The target is a MaoC family dehydratase from Chryseobacterium: MITINSFDEYSSFVGKIIGTSDWHLVDQEQINKFAEATLDYQWIHVDKQKAESEGPFKSTIAHGYLLISLIPYLWKQIADVRNVKMEINYGIENFKFGQAVPVNSLIKLQATIKSVNNLKGTVKVIVEAKLFIKDYAKPAYVGDVVFLYHFI

The starting binder is a nanobody, numbered sequentially along its chain: QVQLVESGGGLVQAGGSLRLSCAASGRTDSIDAMGWFRQAPGKERDIVAAIDLGDGEEYYADSVKGRFTISRDNAKNTVYLQMNSLKPEDTAVYYCNADSYDSGRFLRGQSWGQGTQVTVSS

The predicted pose of the binder on its target:
């Protein structure tokens, strides 16, 4: 985990991979809770028997949006941004899913700083998020996360 | 349906270099990513470097960035891992991996090489 204390420190990382999260297990309980929270009960996510017998993946799979929704949690294992009076999850851009994540997969996030811009006191940061699945070369997704900061 | 043959491992002094090669044969037109994984004694196997064969995007573990370079030779269906500034903690069995794509399905098949030992002495 790295510590970032200012706009200038953040800017020094532009173009660099700044770290990876720990491995995270995506289990059926987490998938079911996300289904409940989002009202997305499609059988491929929650019906074990049907997913295993009739589905293209021979297992239930995580919602793609669950995997994106985990970014703030996984990001805090990579970077500790300090001296902040305001931080906003401002946007997500250009996400492309490369493959499904079966239940009980291990995932980890790799973060690259793409840009850091000071917009009249609001610092806009674009972080490329790559989600790896254990033992697969191709990520589950690649996309950009946009954070806004006001530093103290 | 995809066969992977690794070469280039061996014993090297700390600070030295090695170049690993992985030649793919068989159904190589279905391969959409190739990479190198390693397993150190008492550790789980983990990604070292990978390359997307479609857009050429490269991926590196934090521990090897700036020291290792993945590359490919499409004419020979071969990927390489250039390992510079080797450290004792790089000692591991290195495995080549290929992800295969089936356009009619979302499933990916995986192929693994037999592994090649890299030993970095202090």

All structures and binding effects here come from computation, not experiment.

## Round 1: R108D and Q110W

Problem: What do R108D and Q110W do in the binder's CDR3?

Solution: Predicted affinity is far lower. Binder R108 lay against target Q99, while binder Q110 hydrogen-bonded to target D135's backbone and touched Y136. Removing a positive charge near target K138 looks attractive, but bulky tryptophan may disrupt that hydrogen bond. The variant cannot be placed reliably, so this remains an inference.

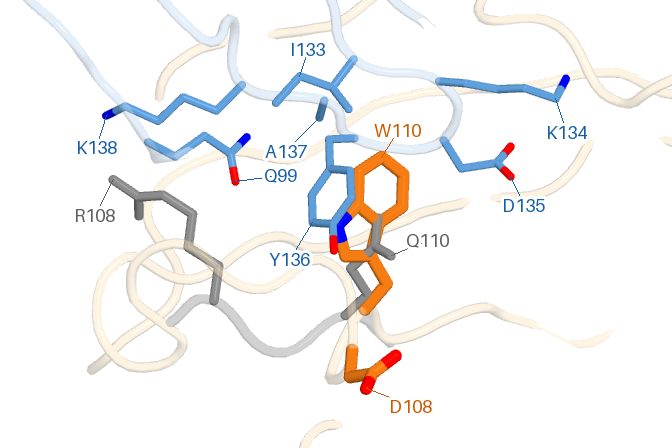
R108D and Q110W overlaid on the template's pose near target Q99, D135 and K138, with old side chains gray, new ones orange and target residues blue. Throughout, dashed lines are the polar contacts of just the one model drawn; the text goes by what most predictions agree on, which may be fewer bonds.

## Round 2: Y59L and R105P

Problem: How does the binder respond to Y59L in CDR2 with R105P in CDR3?

Solution: The modelled interface deteriorates, and its geometry becomes uncertain. Binder Y59 rested on target K130, F132 and P139, whereas R105 only grazed target P56. Leucine may fit poorly, or proline may distort the loop.

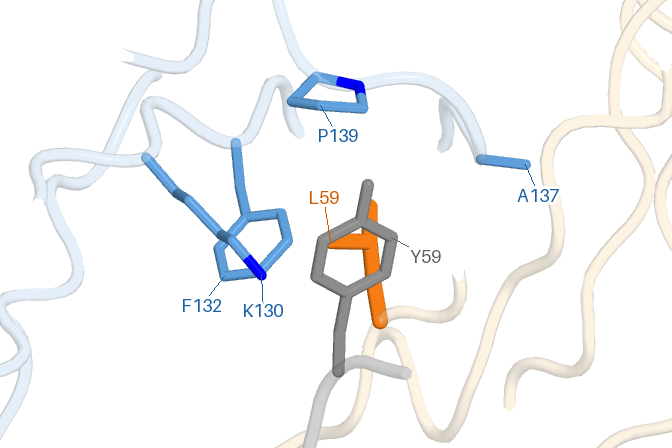
Y59L beside target K130, F132 and P139.

## Round 3: E57S

Problem: What follows from E57S alone in CDR2?

Solution: This mutation is expected to reduce affinity. Binder E57 formed a salt bridge with target K130 while sitting near negatively charged E128. The attraction perhaps outweighed the repulsion, though serine yields no dependable binding geometry to check.

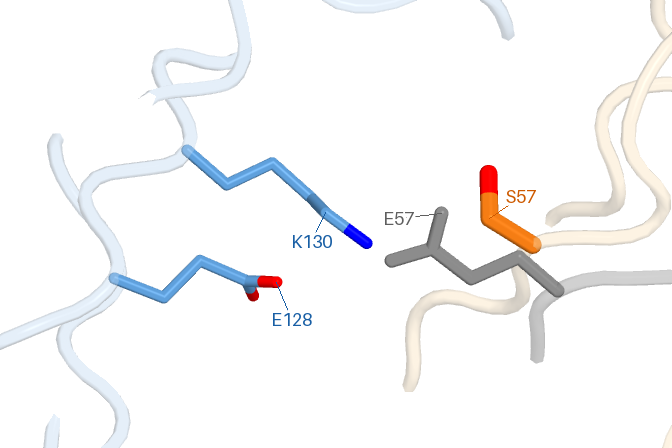
E57S near target E128 and K130.

## Round 4: Y59T and D99R

Problem: How does Y59T fare alongside D99R in CDR3?

Solution: The modelled interface deteriorates sharply, leaving no clear binding mode. Binder D99 hydrogen-bonded to the backbone of target A137 and K138. Arginine's side chain cannot accept such bonds and may repel the lysine, although the change at binder position 59 could also contribute.

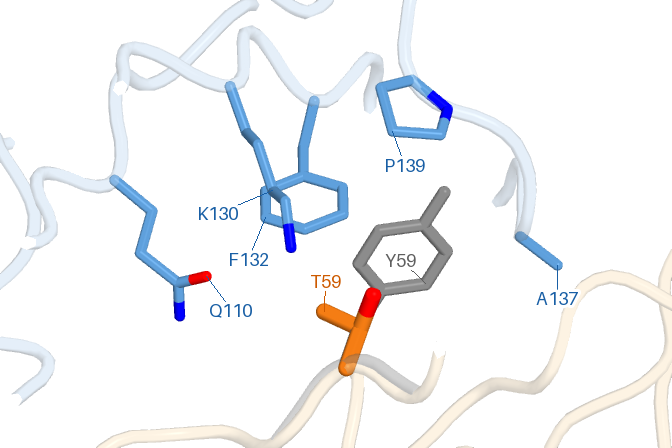
Y59T overlaid on the template's pose near target K130, F132 and P139.

## Round 5: Y59I and L107K

Problem: What about Y59I with L107K in CDR3?

Solution: Predicted affinity is higher, and both mutations enter the template. Binder I59 keeps target K130 and F132 but loses P139, while K107, like the leucine before it, only brushes the target. Binder R108 shifts its packing from target Q99 to F57. Neither mutation can take sole credit.

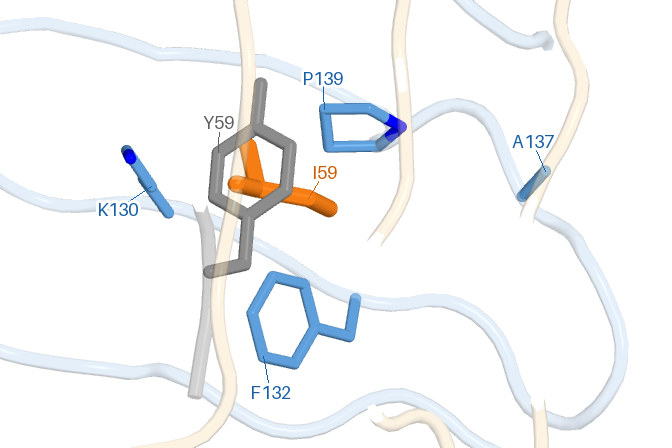
Y59I beside target K130 and F132.

## Round 6: D32F and R108K

Problem: What happens with D32F in CDR1 and R108K in CDR3?

Solution: Predicted affinity is lower, with no trustworthy placement. Binder D32 paired with target K138, a salt bridge phenylalanine cannot make. Binder R108 lay against target F57 and hydrogen-bonded to Q99 and the P56 backbone. Lysine keeps the charge but may not reproduce that fit.

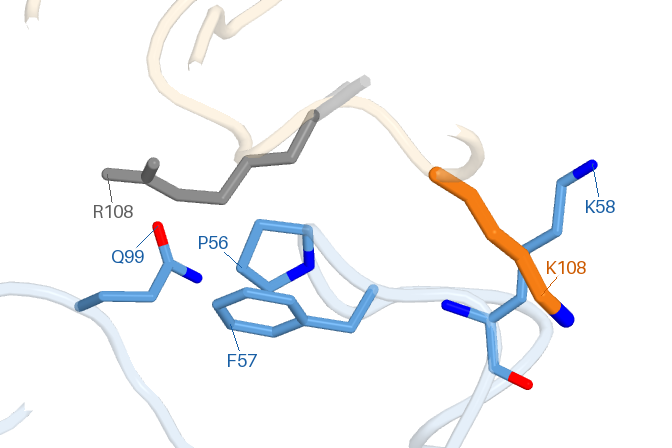
R108K overlaid on the template's pose near target P56, F57 and Q99.

## Round 7: A33G and N97D

Problem: How do A33G in CDR1 and N97D in CDR3 affect the template?

Solution: They are expected to reduce affinity greatly. Binder A33 touched target K138, and binder N97 hydrogen-bonded to target A137's backbone. The new arrangement is uncertain, but glycine removes a packing methyl group and aspartate removes a hydrogen-bond donor.

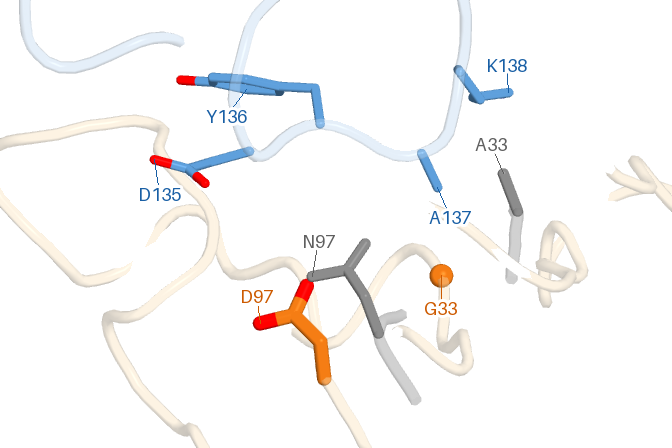
A33G and N97D near target A137 and K138.

## Round 8: N97T

Problem: What does N97T do by itself?

Solution: Predicted affinity is much lower, and no convincing complex emerges. Threonine is polar too, but shorter and branched. Asparagine's amide probably supplies the reach and geometry needed to bond with target A137's backbone.

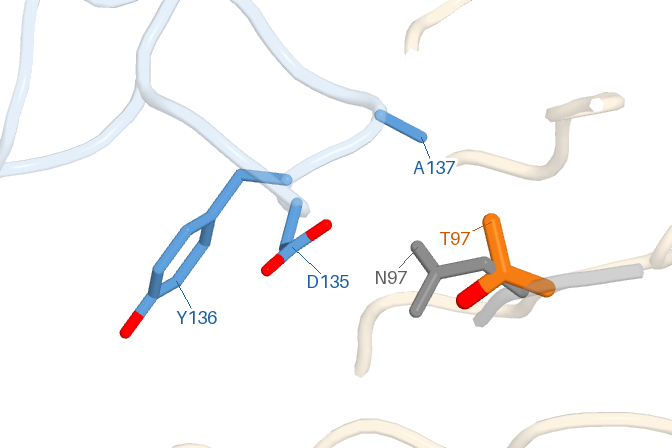
N97T near target Y136 and A137.

## Round 9: I59V

Problem: What comes of trimming one carbon from CDR2 with I59V?

Solution: The modelled interface improves, and V59 joins the template. Valine retains contact with target K130 and F132 and adds P139. A compact hydrophobic side chain seems to settle more comfortably against these rings and the lysine's hydrocarbon stem.

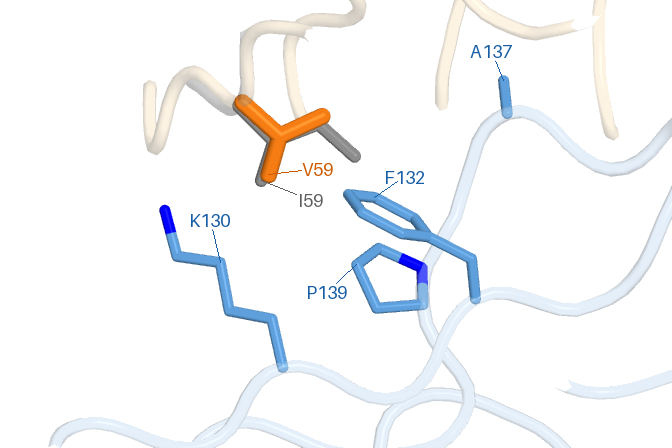
I59V beside target K130, F132 and P139.

## Round 10: D99Q and R108L

Problem: How does CDR3 take D99Q and R108L?

Solution: The modelled interface deteriorates severely. Binder D99 hydrogen-bonded to target Q99 and the A137 and K138 backbone, while binder R108 leaned on target F57. Neutral glutamine may be a weaker partner for that backbone, but the variant's placement is unresolved and either mutation could be responsible.

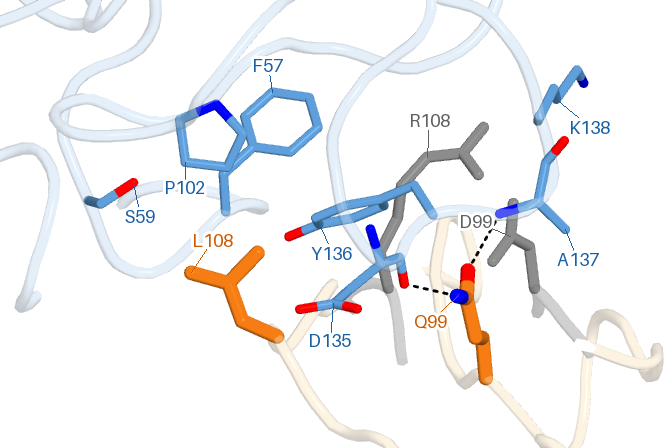
D99Q and R108L near target F57, A137 and K138.

## Round 11: D32N and R108L

Problem: What if R108L comes with D32N in CDR1?

Solution: Predicted affinity is far lower, without a reliable structure. Asparagine cannot keep the salt bridge to target K138, and leucine replaces the arginine against target F57. R108L is shared with the previous round, which makes it a suspect without isolating it.

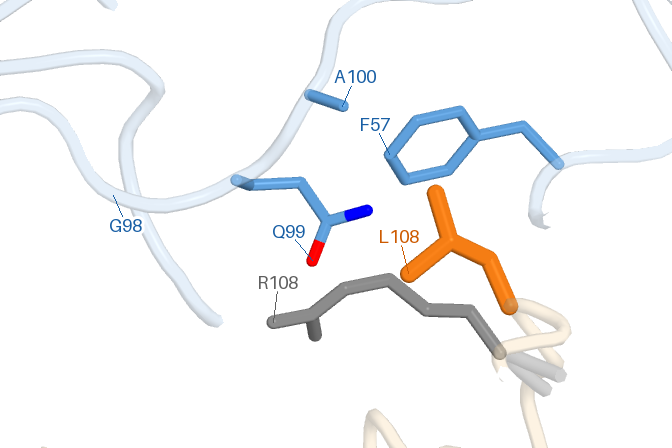
R108L near target F57 and Q99.

## Round 12: D99E and R108T

Problem: What results from D99E and R108T in CDR3?

Solution: The pair is expected to enhance affinity, and both carry forward. Binder E99 packs against target Y136 and A137 and keeps the A137 backbone bond, while binder T108 makes no lasting contact. Binder I47, D52 and Y101 gain packing against target A137, K138 and Q99, respectively. These gains may outweigh the losses, which include binder D32's salt bridge.

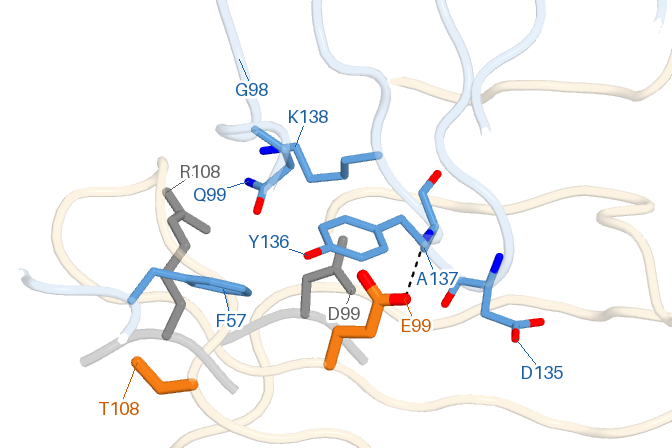
D99E and R108T near target F57, Y136 and A137.

## Round 13: V59I and F106Y

Problem: How do V59I in CDR2 and F106Y in CDR3 fare?

Solution: The modelled interface deteriorates markedly. Binder I59 loses target K130, and binder D52 stops packing against target K138. Binder Y106 touches target P56, F57 and A100 just as phenylalanine did, so its contacts reveal no cost from the added hydroxyl.

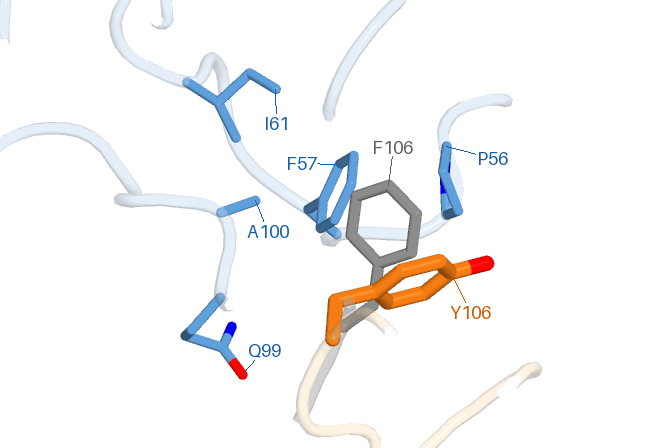
F106Y beside target P56, F57 and A100.

## Round 14: V59I and R105G

Problem: What if V59I is paired with R105G in CDR3?

Solution: Predicted affinity is about the same, and the template stays. Binder I59 trades target K130 and F132 for K138. Binder R105 bonded to the backbone of target G98 and A100, whereas glycine bonds through its own backbone to target Q99. The arginine side chain appears dispensable here.

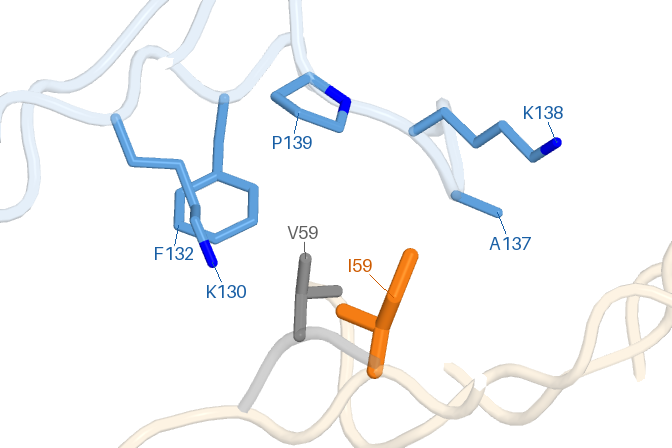
V59I near target K130, F132 and K138.

## Round 15: E99L and Y101F

Problem: What do E99L and Y101F do in CDR3?

Solution: They are expected to reduce affinity substantially, and the binder finds no well-defined position. Leucine cannot make glutamate's hydrogen bond to target A137's backbone, a plausible cause. Binder Y101, which lay against target Q99 and K138, also loses its hydroxyl.

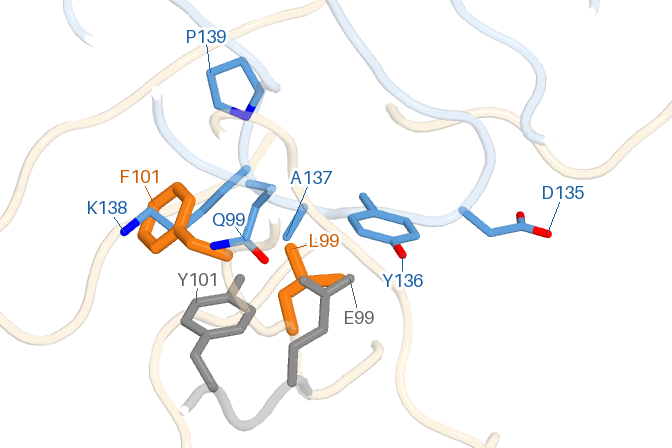
E99L and Y101F overlaid on the template's pose near target Q99, A137 and K138.

## Round 16: E58D and Y101P

Problem: How does E58D in CDR2 combine with Y101P in CDR3?

Solution: Predicted affinity is much lower. Either acid at binder position 58 only skims target K130, but proline loses tyrosine's packing against target Q99 and K138. Binder G104 and R105 also lose hydrogen bonds to target Q99 and G98. A disturbed CDR3 may outweigh gains such as binder D32's restored salt bridge.

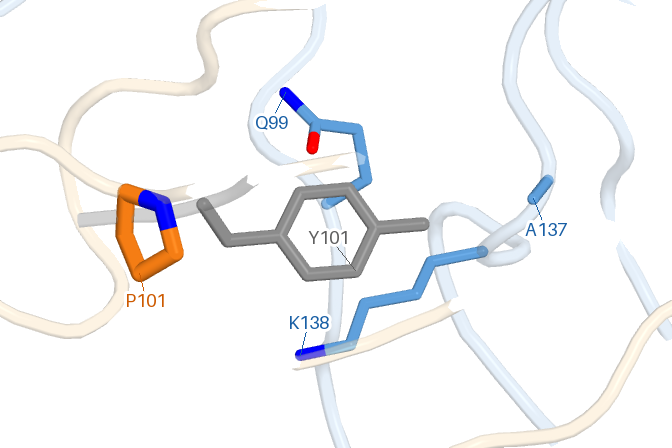
Y101P near target Q99 and K138.

## Round 17: T108I

Problem: What does T108I alone do in CDR3?

Solution: Predicted affinity is essentially unchanged, so the template keeps threonine. Threonine had no persistent contact, and isoleucine merely grazes target P56. The extra hydrophobic surface apparently has little to pack against.

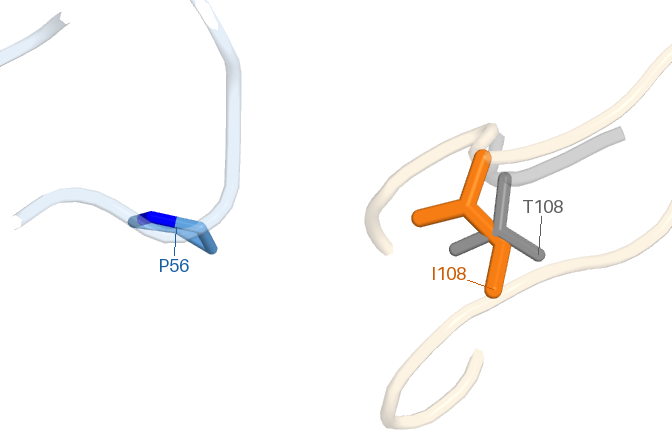
T108I near target P56.

## Round 18: V59I

Problem: What is the effect of V59I on its own?

Solution: The modelled interface deteriorates. Isoleucine keeps target F132 and gains K138 and P139, but loses K130, and binder D52 no longer packs against target K138. As in round 9, valine is favored, perhaps because it leaves its neighbors more room.

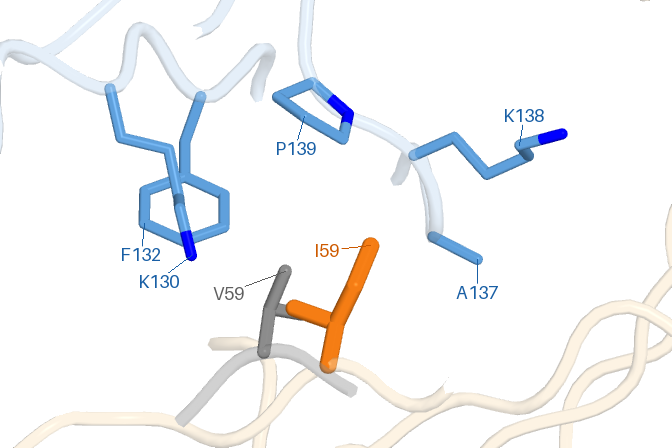
V59I beside target K130, F132, K138 and P139.

## What the target wants

The best design is the round 12 template, carrying Y59V, D99E, L107K and R108T, with far higher predicted affinity than the start: QVQLVESGGGLVQAGGSLRLSCAASGRTDSIDAMGWFRQAPGKERDIVAAIDLGDGEEVYADSVKGRFTISRDNAKNTVYLQMNSLKPEDTAVYYCNAESYDSGRFKTGQSWGQGTQVTVSS

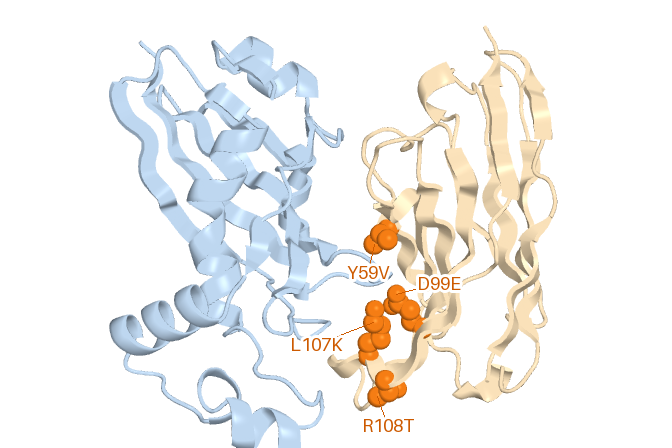
The final complex, with the target pale blue, the binder pale orange and side chains that differ from the start as orange spheres.

The predictions favor a binder that surrounds the target's K134 to P139 loop. Binder position 99 suits an acidic side chain that bonds to this loop's backbone, and position 97 suits asparagine. Binder A33, D52 and Y101 meet target K138 with a methyl group, a negative charge and an aromatic ring. Binder position 59 does best with compact, hydrophobic valine against target K130 and F132, while binder F106 covers target P56, F57 and A100.

The unmutated framework also contributes in the model. Binder E44, R45 and D46 form salt bridges with target K134, D135 and K108, respectively, and binder F37, I47 and W112 add packing.

The predictions disfavor the binder mutations E57S, N97T and V59I. They also argue against nonacidic residues at 99 and prolines at 101 or 105, though those changes appear only alongside other mutations.